# An antibody Fv against an AlpA family regulator

The binder covered an arginine-rich surface on an AlpA family transcriptional regulator from Actinomycetes, made up of short helices, the turn between them and a loop near the C-terminus. All structures and binding outcomes here were computed by a model, and none was measured at the bench.

Target sequence: MSEFGEFVGGAEIGRLFGISRQRVYQLTSRADFPEPVAQLAMGNVWRTEDVRGWARNHGRAMPGDDPV

Starting Fv: VH: QVHLVQSGAEVKEPGSSVTVSCKASGGSISDFAWSWVRQAPGQGLEWMGGIVPDYDTETSAQRFQGRVTFTADESTTTVYMDLSSLRSDDTAVYYCARELELNPEEYPTVSSFGFGSWGQGTLVTVSS VL: EIVMTQSPATLSLSSGERATLSCRASRSIESDLAWYQQKPGQAPRLLIYDASTRATGFSARFAGSGSGTEFTLTISSLQSEDSAIYYCQQDFSKPYVTFGQGTKVEIK

Folding the sequences together gives this model.
């Protein structure tokens, strides 16, 4: 969280989850992944808390989350 | 298709450190996650952790935290594992592995794709 | 940590028989399961990903199934080259990975 603002793109999601660029493309293509808040020529933009909320609902560890 | 070639076998004293290298040929090491998996004699596979070279993000399995470091060198297309404070139960074959490369058509429907490429393994023996 | 438990430890069968290998997860992993084949002296080889998708180079005799916590690998007509140890592996809590302890398949 501390390295990320209110919004994230694909590269930020990769850093947030500790996953590869291929995995980011795979993950953000899923029907259950949050809708982007903007679609720019340089890529999609998501709200950081939507991505964190999605991760929590899918049992996924994220930087800054409690390890339990 | 990427080919992973690991460094040669090593014999180590307790308390020392080892570095195992994994050179990828047939492509860059970007875009993919890389993992290290070890296998003690007669035992199963144990995931140690890995690195995402694009973001220089490394993750370690809890039992290796503080003892293992993962690095990558894009200019030589090589990933590395460094294990310190070696003890006899670290004797194992150490494998590097890369996640399977998916066809983009699979992205919406595939959620797990495993390790598609594996190095040949590096035997590290820690003398007792 | 998500614990993967395989059964049986060893499966000893005759050529041509149907082998059934089980893998159980300590919590739901949806379909985030892979199977690997490992022959003596060799690296593991990816066999099944996403629970049921067969990797390139493996016969249709191999089939993966299951979701949630219970998964099965079936070898429909066991052949001598199928003698190996088979591991299941989850990656549900990416980037974290755990393997099952393995099932050894051997030909009588």
């Amino acid at each position: 969280m501390s390295e990320f603002g209110e919004f994230v793109g694909g590269a930020e999601i990769g850093r947030l989850f500790g996953i590869s660029r291929q995995r980011v493309y795979q993950l953000t293509s899923r029907a259950d992944f949050p809708e982007p808040v903007a679609q720019l020529a340089m890529g999609n933009v998501w709200r950081t808390e939507d991505v964190r909320g999605w991760a929590r609902n899918h049992g996924r560890a994220m930087p800054g989350d409690d390890p339990v | 298709q990427v080919h992973l070639v690991q460094s040669g076998a090593e014999v180590k004293e307790p308390g020392s450190s080892v570095t195992v290298s994994c050179k990828a040929s047939g492509g860059s090491i970007s875009d993919f996650a890389w993992s290290w998996v070890r296998q003690a004699p007669g035992q199963g596979l144990e995931w140690m952790g890995g690195i995402v070279p694009d973001y220089d993000t490394e993750t370690s399995a809890q039992r290796f935290q503080g003892r293992v470091t993962f690095t990558a060198d894009e200019s030589t297309t090589t990933v590395y594992m460094d294990l310190s404070s070696l003890r006899s139960d670290d004797t194992a074959v150490y494998y590097c592995a890369r996640e399977l490369e998916l066809n983009p058509e699979e992205y919406p429907t595939v959620s797990s794709f495993g390790f598609g490429s594996w190095g040949q393994g590096t035997l590290v023996t820690v003398s007792s | 940590e998500i614990v993967m438990t395989q059964s049986p430890a060893t499966l000893s069968l005759s050529s041509g028989e149907r082998a059934t290998l089980s893998c159980r997860a300590s919590r739901s992993i949806e379909s985030d399961l892979a199977w690997y084949q490992q022959k003596p002296g060799q690296a593991p080889r990816l066999l099944i990903y996403d629970a049921s998708t067969r990797a390139t180079g493996f016969s249709a005799r191999f089939a993966g199934s299951g979701s949630g916590t219970e998964f099965t690998l079936t070898i429909s007509s066991l052949q001598s080259e199928d003698s190996a140890i088979y591991y299941c592996q989850q990656d549900f809590s990416k980037p974290y990975v755990t393997f099952g302890q393995g099932t050894k398949v051997e030909i009588k």

Binder residues carry H: for the heavy chain or L: for the light chain, numbered sequentially along each chain, and unprefixed residues belong to the target. Each mutant was built on the template, the best design so far, and compared with it. Changes came in pairs, so their separate effects could at most be inferred.

## The heavy-chain loops from A11 to R23

The first mutant, H:D31→T with H:Y55→E, was predicted to bind less strongly than the template. H:D31 in CDR-H1 had formed a salt bridge with R21 and a backbone hydrogen bond with Q22, whereas threonine only grazed the target. The H:Y55 ring in CDR-H2 had rested against A11, G14 and R15, but glutamate kept only G14. H:D54 also lost its salt bridge to R21. Reduced charge pairing and reduced helix coverage could both have contributed.

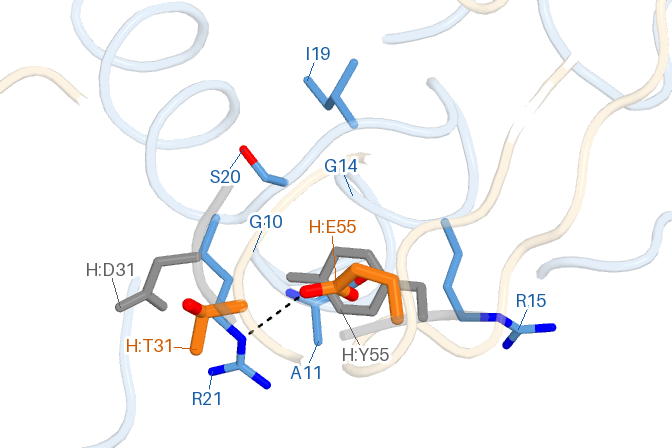
H:Y55→E and H:D31→T near A11, G14, R15 and R21, with old side chains in gray, new ones in orange and target residues in blue. The close-ups each come from a single predicted structure, whose polar contacts are dashed; the text follows the consensus of the predictions, so the two can differ.

H:E99→D in CDR-H3, together with L:D91→W in CDR-L3, disfavored binding in the model. The shorter acid at H:99 gave up hydrogen bonds to S20 and Q22 and paired with R23 instead. Tryptophan at L:91 could not keep the aspartate's salt bridge to R23 and hardly met it. R23 had thus swapped partners, apparently without making up for the lost hydrogen bonds.

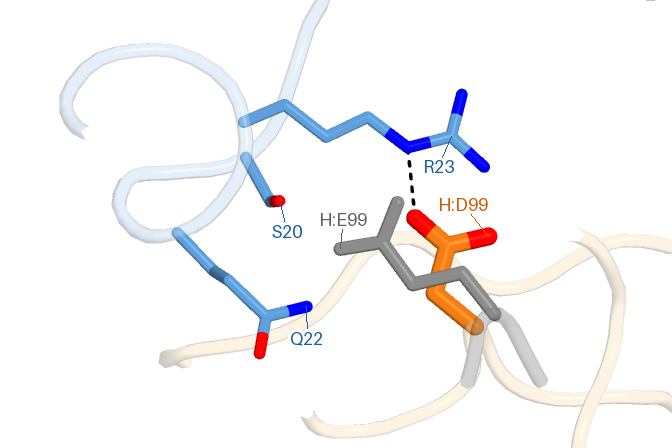
H:E99→D beside S20, Q22 and R23.

H:V52→N with H:Y55→L pushed predicted binding sharply downward. H:V52 had lain against I19, and H:Y55 against the neighboring helix. The mutant could not be placed reliably on the target, so its contacts were unknown. A polar amide facing isoleucine and the loss of a flat ring were both plausible causes.

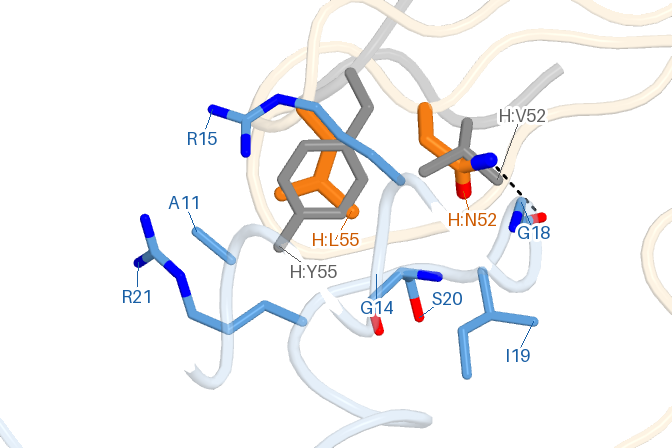
H:Y55→L and H:V52→N near A11, G14, R15 and I19.

## CDR-H3 and the light chain around R23 and R60

The mutant carrying H:Y107→W and L:D32→E was predicted to bind more strongly, and it became the template. Tryptophan in CDR-H3 kept the tyrosine's contacts with Q22 and Y25, though not Q26. In CDR-L1, aspartate had paired only with R60, while glutamate, a methylene longer, reached R23 as well. L:E30 and L:F92 also engaged R60. This wider network around the arginines seemed to outweigh the contacts lost by H:D31 and H:F32.

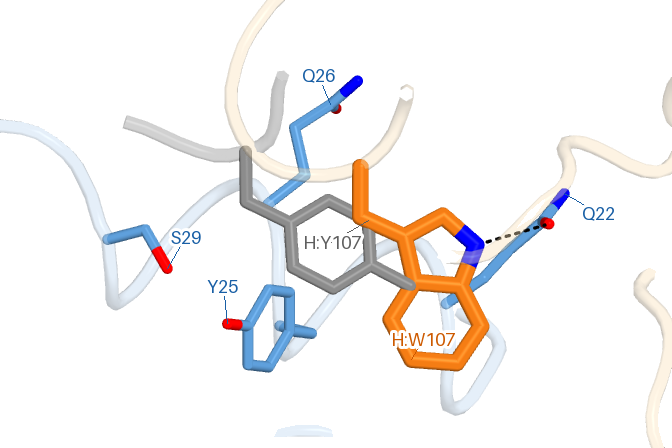
H:Y107→W beside Q22, Y25, Q26 and S29.

H:S111→V with L:F92→G strongly disfavored predicted binding. Valine in CDR-H3 traded the serine's backbone hydrogen bond with R23 for a bond and close contact with Q26. Glycine in CDR-L3 lost both the phenylalanine's packing against R60 and its backbone hydrogen bond there, and L:E30 let go of R60 too. The loosened hold on R60 was a likely part of the cost.

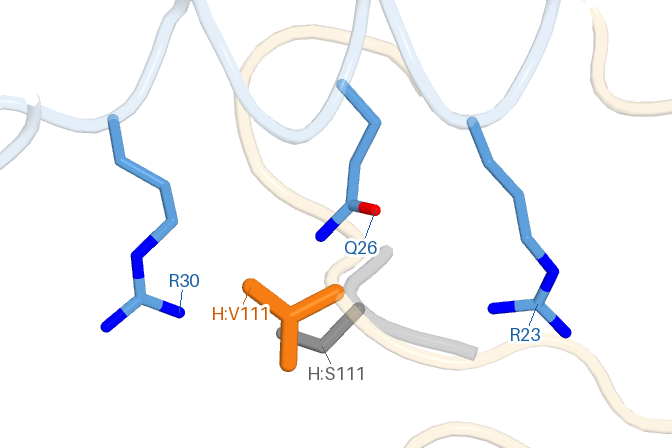
H:S111→V near R23, Q26 and R30.

L:E32→R with L:Y96→F drove computed binding far down. The salt bridges from L:32 to R23 and R60 gave way to a positive charge beside R30 and R60, and L:E30 and L:F92 lost their contacts with R60. Phenylalanine at L:96 in CDR-L3 only brushed A61, where tyrosine had sat snugly. Repulsion among the arginines was the most natural reading.

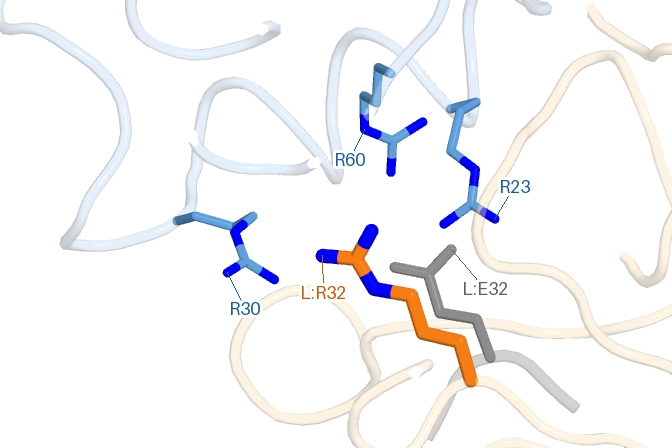
L:E32→R among R23, R30 and R60.

For H:L100→I with H:S111→T, both in CDR-H3, the model gave weaker binding than the template. Isoleucine preserved the backbone hydrogen bond to Q22. Threonine, like valine before it, lost the one to R23, and it made only slight contact with Q26. Branching next to the backbone may have suited this stretch of loop poorly.

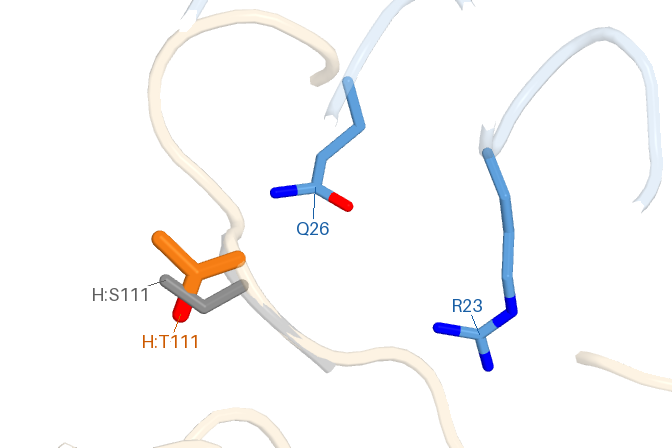
H:S111→T near R23 and Q26.

H:L100→F with L:F92→Y worked against predicted binding. The backbone bond from H:100 to Q22 survived again. Tyrosine kept the phenylalanine's interactions with R60 and added a hydrogen bond to the backbone of H58. These contacts did not explain the decline, although both mutants that replaced H:L100 had now fallen behind.

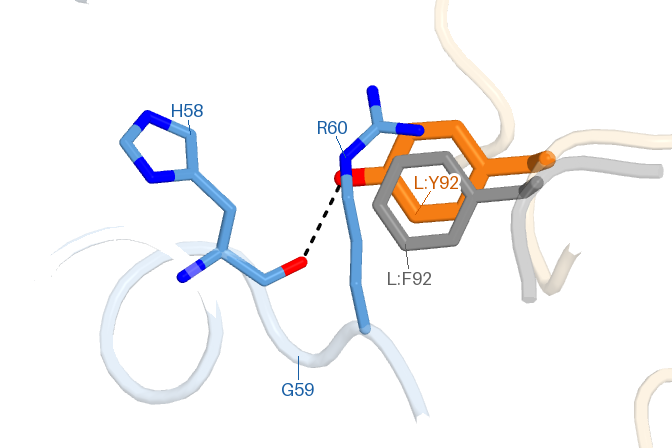
L:F92→Y beside H58, G59 and R60.

## The helix from R21 to S29 and its neighbors

H:D54→E with H:T109→K moved predicted binding upward, and both changes were carried into the template. Glutamate in CDR-H2 formed a salt bridge with R21, as aspartate had, and neither residue at H:109 in CDR-H3 made lasting contact with the target. The longer acid may have met R21 more comfortably, but the contacts left the gain unexplained.

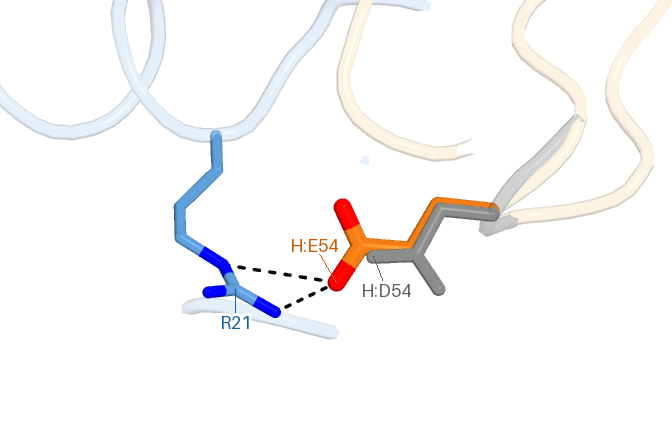
H:D54→E facing R21.

The mutant with H:E101→I and H:S111→T was expected to bind less strongly than this template. H:101 in CDR-H3 only skimmed Q22 with either side chain. Threonine at H:111 once more lost the backbone bond to R23. A second decline with a different partner change made the threonine suspect, without isolating it.

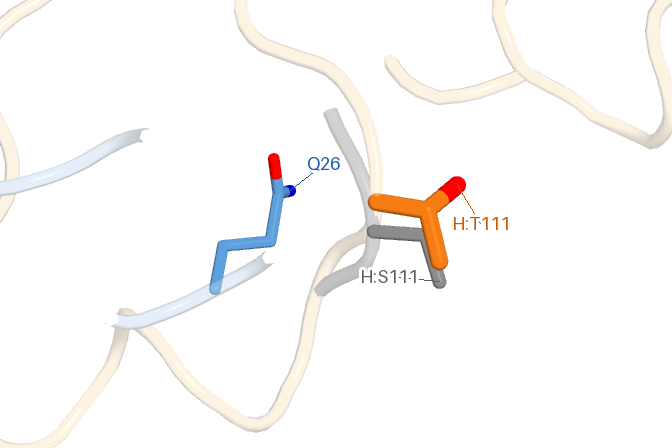
H:S111→T beside Q26.

H:W107→Y with L:E32→D, restoring the starting residues, disfavored modelled binding. In the current template, tryptophan hydrogen-bonded to Q22 and glutamate reached R23, R30 and R60. Tyrosine regained Q26 but lost the hydrogen bond, and aspartate held only R60. A salt bridge from L:D91 to R23 did not compensate, which supported the value of the earlier pair of changes.

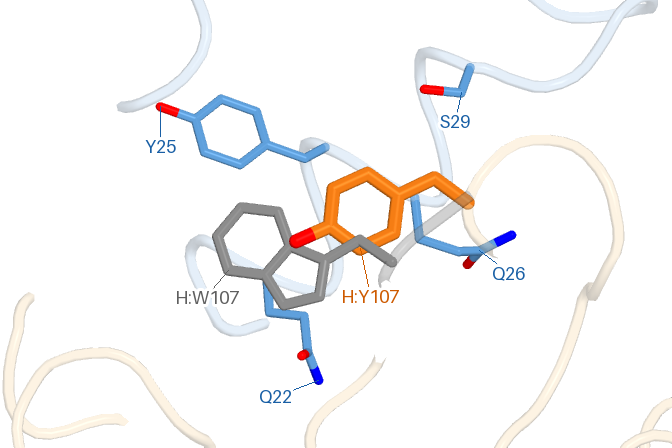
H:W107→Y beside Q22, Y25, Q26 and S29.

H:L102→Y with H:S112→R, both in CDR-H3, left predicted binding about where it was, and the template stayed. Tyrosine kept the backbone bond to Q22 and spread across Q22, Y25 and Q26, but H:W107 lost its hold on Q22. The rings appeared to compete for one surface. H:112 remained on the fringe of R23 and Q26, which perhaps explained why a positive charge was tolerated there.

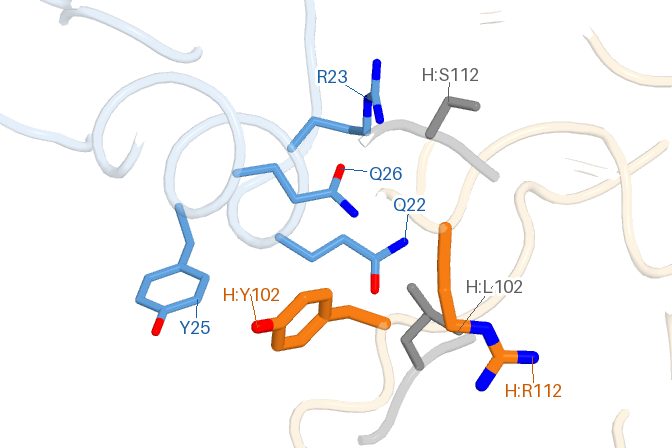
H:L102→Y and H:S112→R near Q22, R23, Y25 and Q26.

With H:Y55→T and H:S111→Y, the computed binding was far weaker. H:Y55 had covered A11, G14, R15, I19 and S20, whereas threonine met only R15. Tyrosine at H:111 retained the backbone bond to R23 and reached R30, although H:W107 came away from Q22. Every mutant lacking H:Y55 had fared poorly, suggesting that this shallow patch favored a broad ring.

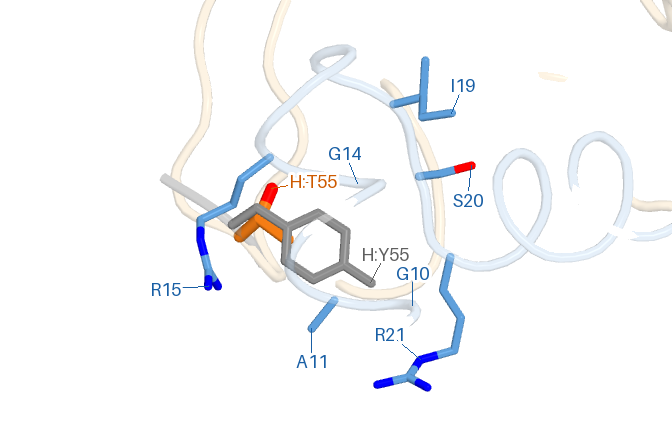
H:Y55→T over A11, G14, R15, I19 and S20.

## CDR-L3 and CDR-H3 around I19, Y25 and P63

H:F113→V with L:K94→A favored predicted binding, and this mutant became the template. Valine in CDR-H3 largely gave up the phenylalanine's contacts with Q22, R23 and Q26, and backbone bonds from H:V110, H:S111 and L:F92 disappeared. L:94 in CDR-L3 was only loosely near F17, I19, R23 and A61, before and after. However, L:D91 gained a salt bridge to R23, H:W107 a backbone bond to Q26, and H:Y55 a contact with R21. Removing a lysine that had sat near R23 and R60 in the starting design may have eased repulsion, while the smaller valine may have let the loops resettle.

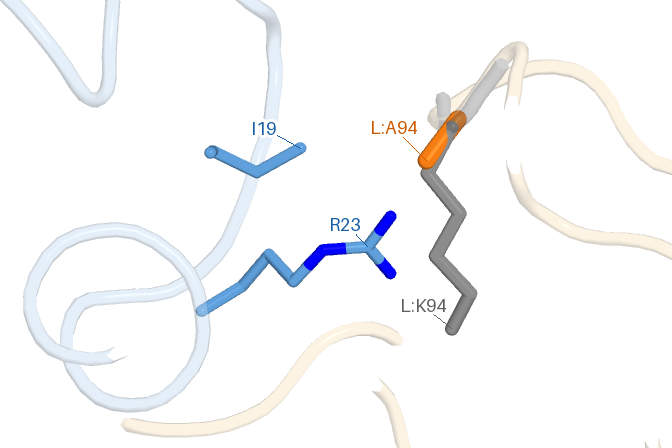
L:K94→A near I19 and R23.

L:S93→G with L:P95→F, both in CDR-L3, sent predicted binding steeply down. L:93 stayed at the margin near A61. Proline had nestled against G18 and P63, while phenylalanine left G18 for A61, M62 and P63, and L:Y96 lost P63. Adding a glycine and removing a proline both free the backbone, so a less ordered loop was a plausible cause.

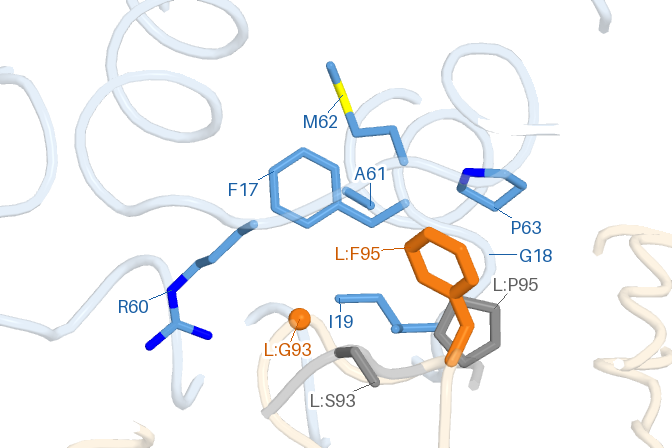
L:P95→F and L:S93→G near G18, A61, M62 and P63.

The mutant with H:W107→P and H:P108→D was predicted to bind about as strongly as the template, which was retained. Proline kept only Y25, dropping the tryptophan's contact with R21 and its hydrogen bonds to Q22 and Q26. Aspartate at H:108 mostly withdrew from Y25, and L:E32 lost R30. H:E99 and H:L102 moved in against Q22, with H:L102 also reaching Q26, and may have filled the gap. The tryptophan therefore seemed replaceable, which hinted that L:E32 had mattered more in their shared gain.

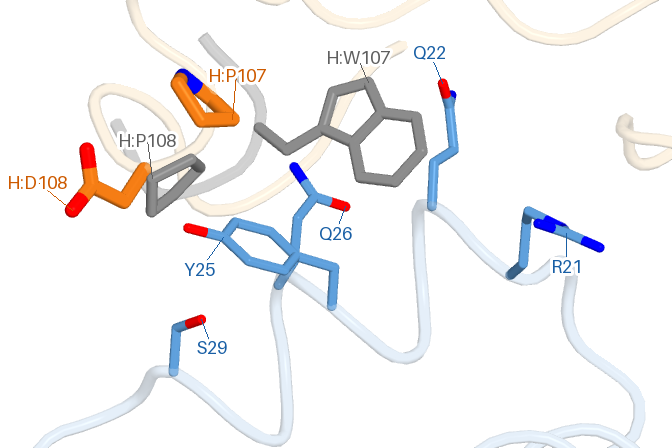
H:W107→P and H:P108→D near R21, Q22, Y25 and Q26.

## The resulting interface

The best design was the template made with H:F113→V and L:K94→A, which also carried H:D54→E, H:Y107→W, H:T109→K and L:D32→E. It was predicted to bind far better than the starting Fv, with a confidently modelled interface.

Final Fv: VH: QVHLVQSGAEVKEPGSSVTVSCKASGGSISDFAWSWVRQAPGQGLEWMGGIVPEYDTETSAQRFQGRVTFTADESTTTVYMDLSSLRSDDTAVYYCARELELNPEEWPKVSSVGFGSWGQGTLVTVSS VL: EIVMTQSPATLSLSSGERATLSCRASRSIESELAWYQQKPGQAPRLLIYDASTRATGFSARFAGSGSGTEFTLTISSLQSEDSAIYYCQQDFSAPYVTFGQGTKVEIK

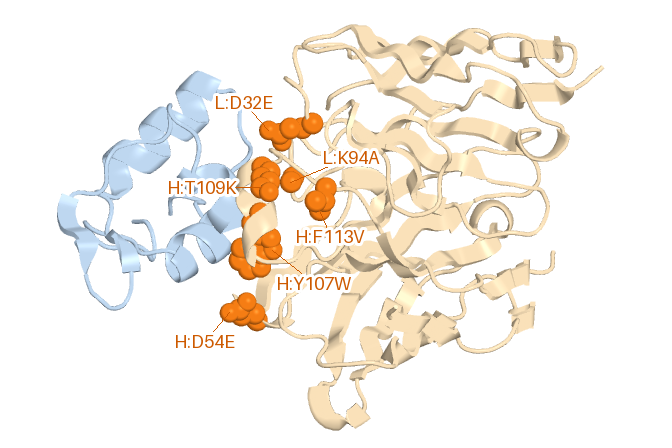
The whole final complex, with the target in pale blue, the binder in pale orange and side chains that differ from the start as orange spheres.

The predictions favored meeting the target's arginines with acids: glutamate at L:32 for R23, R30 and R60, supported by L:E30 and L:D91, and glutamate at H:54 for R21. They favored a tyrosine at H:55 across the patch from A11 to R21, a small hydrophobic H:V52 against I19, and L:F92 alongside R60, with L:P95 and L:Y96 against P63. H:E99 supplied a hydrogen bond to S20, and Q22 was held by the backbones of H:100 and H:102. Tryptophan at H:107 covered Q22 and Y25, though that surface accepted other arrangements, and small side chains served at H:113 and L:94.

Within the limits of paired changes, the predictions argued against positive charge inside the arginine cluster, nonaromatic residues at H:55, a shorter acid at H:99 or L:32, replacing H:L100 or H:S111, and loosening CDR-L3 with glycine or by removing its proline. Extra contacts alone did not reliably improve predicted binding.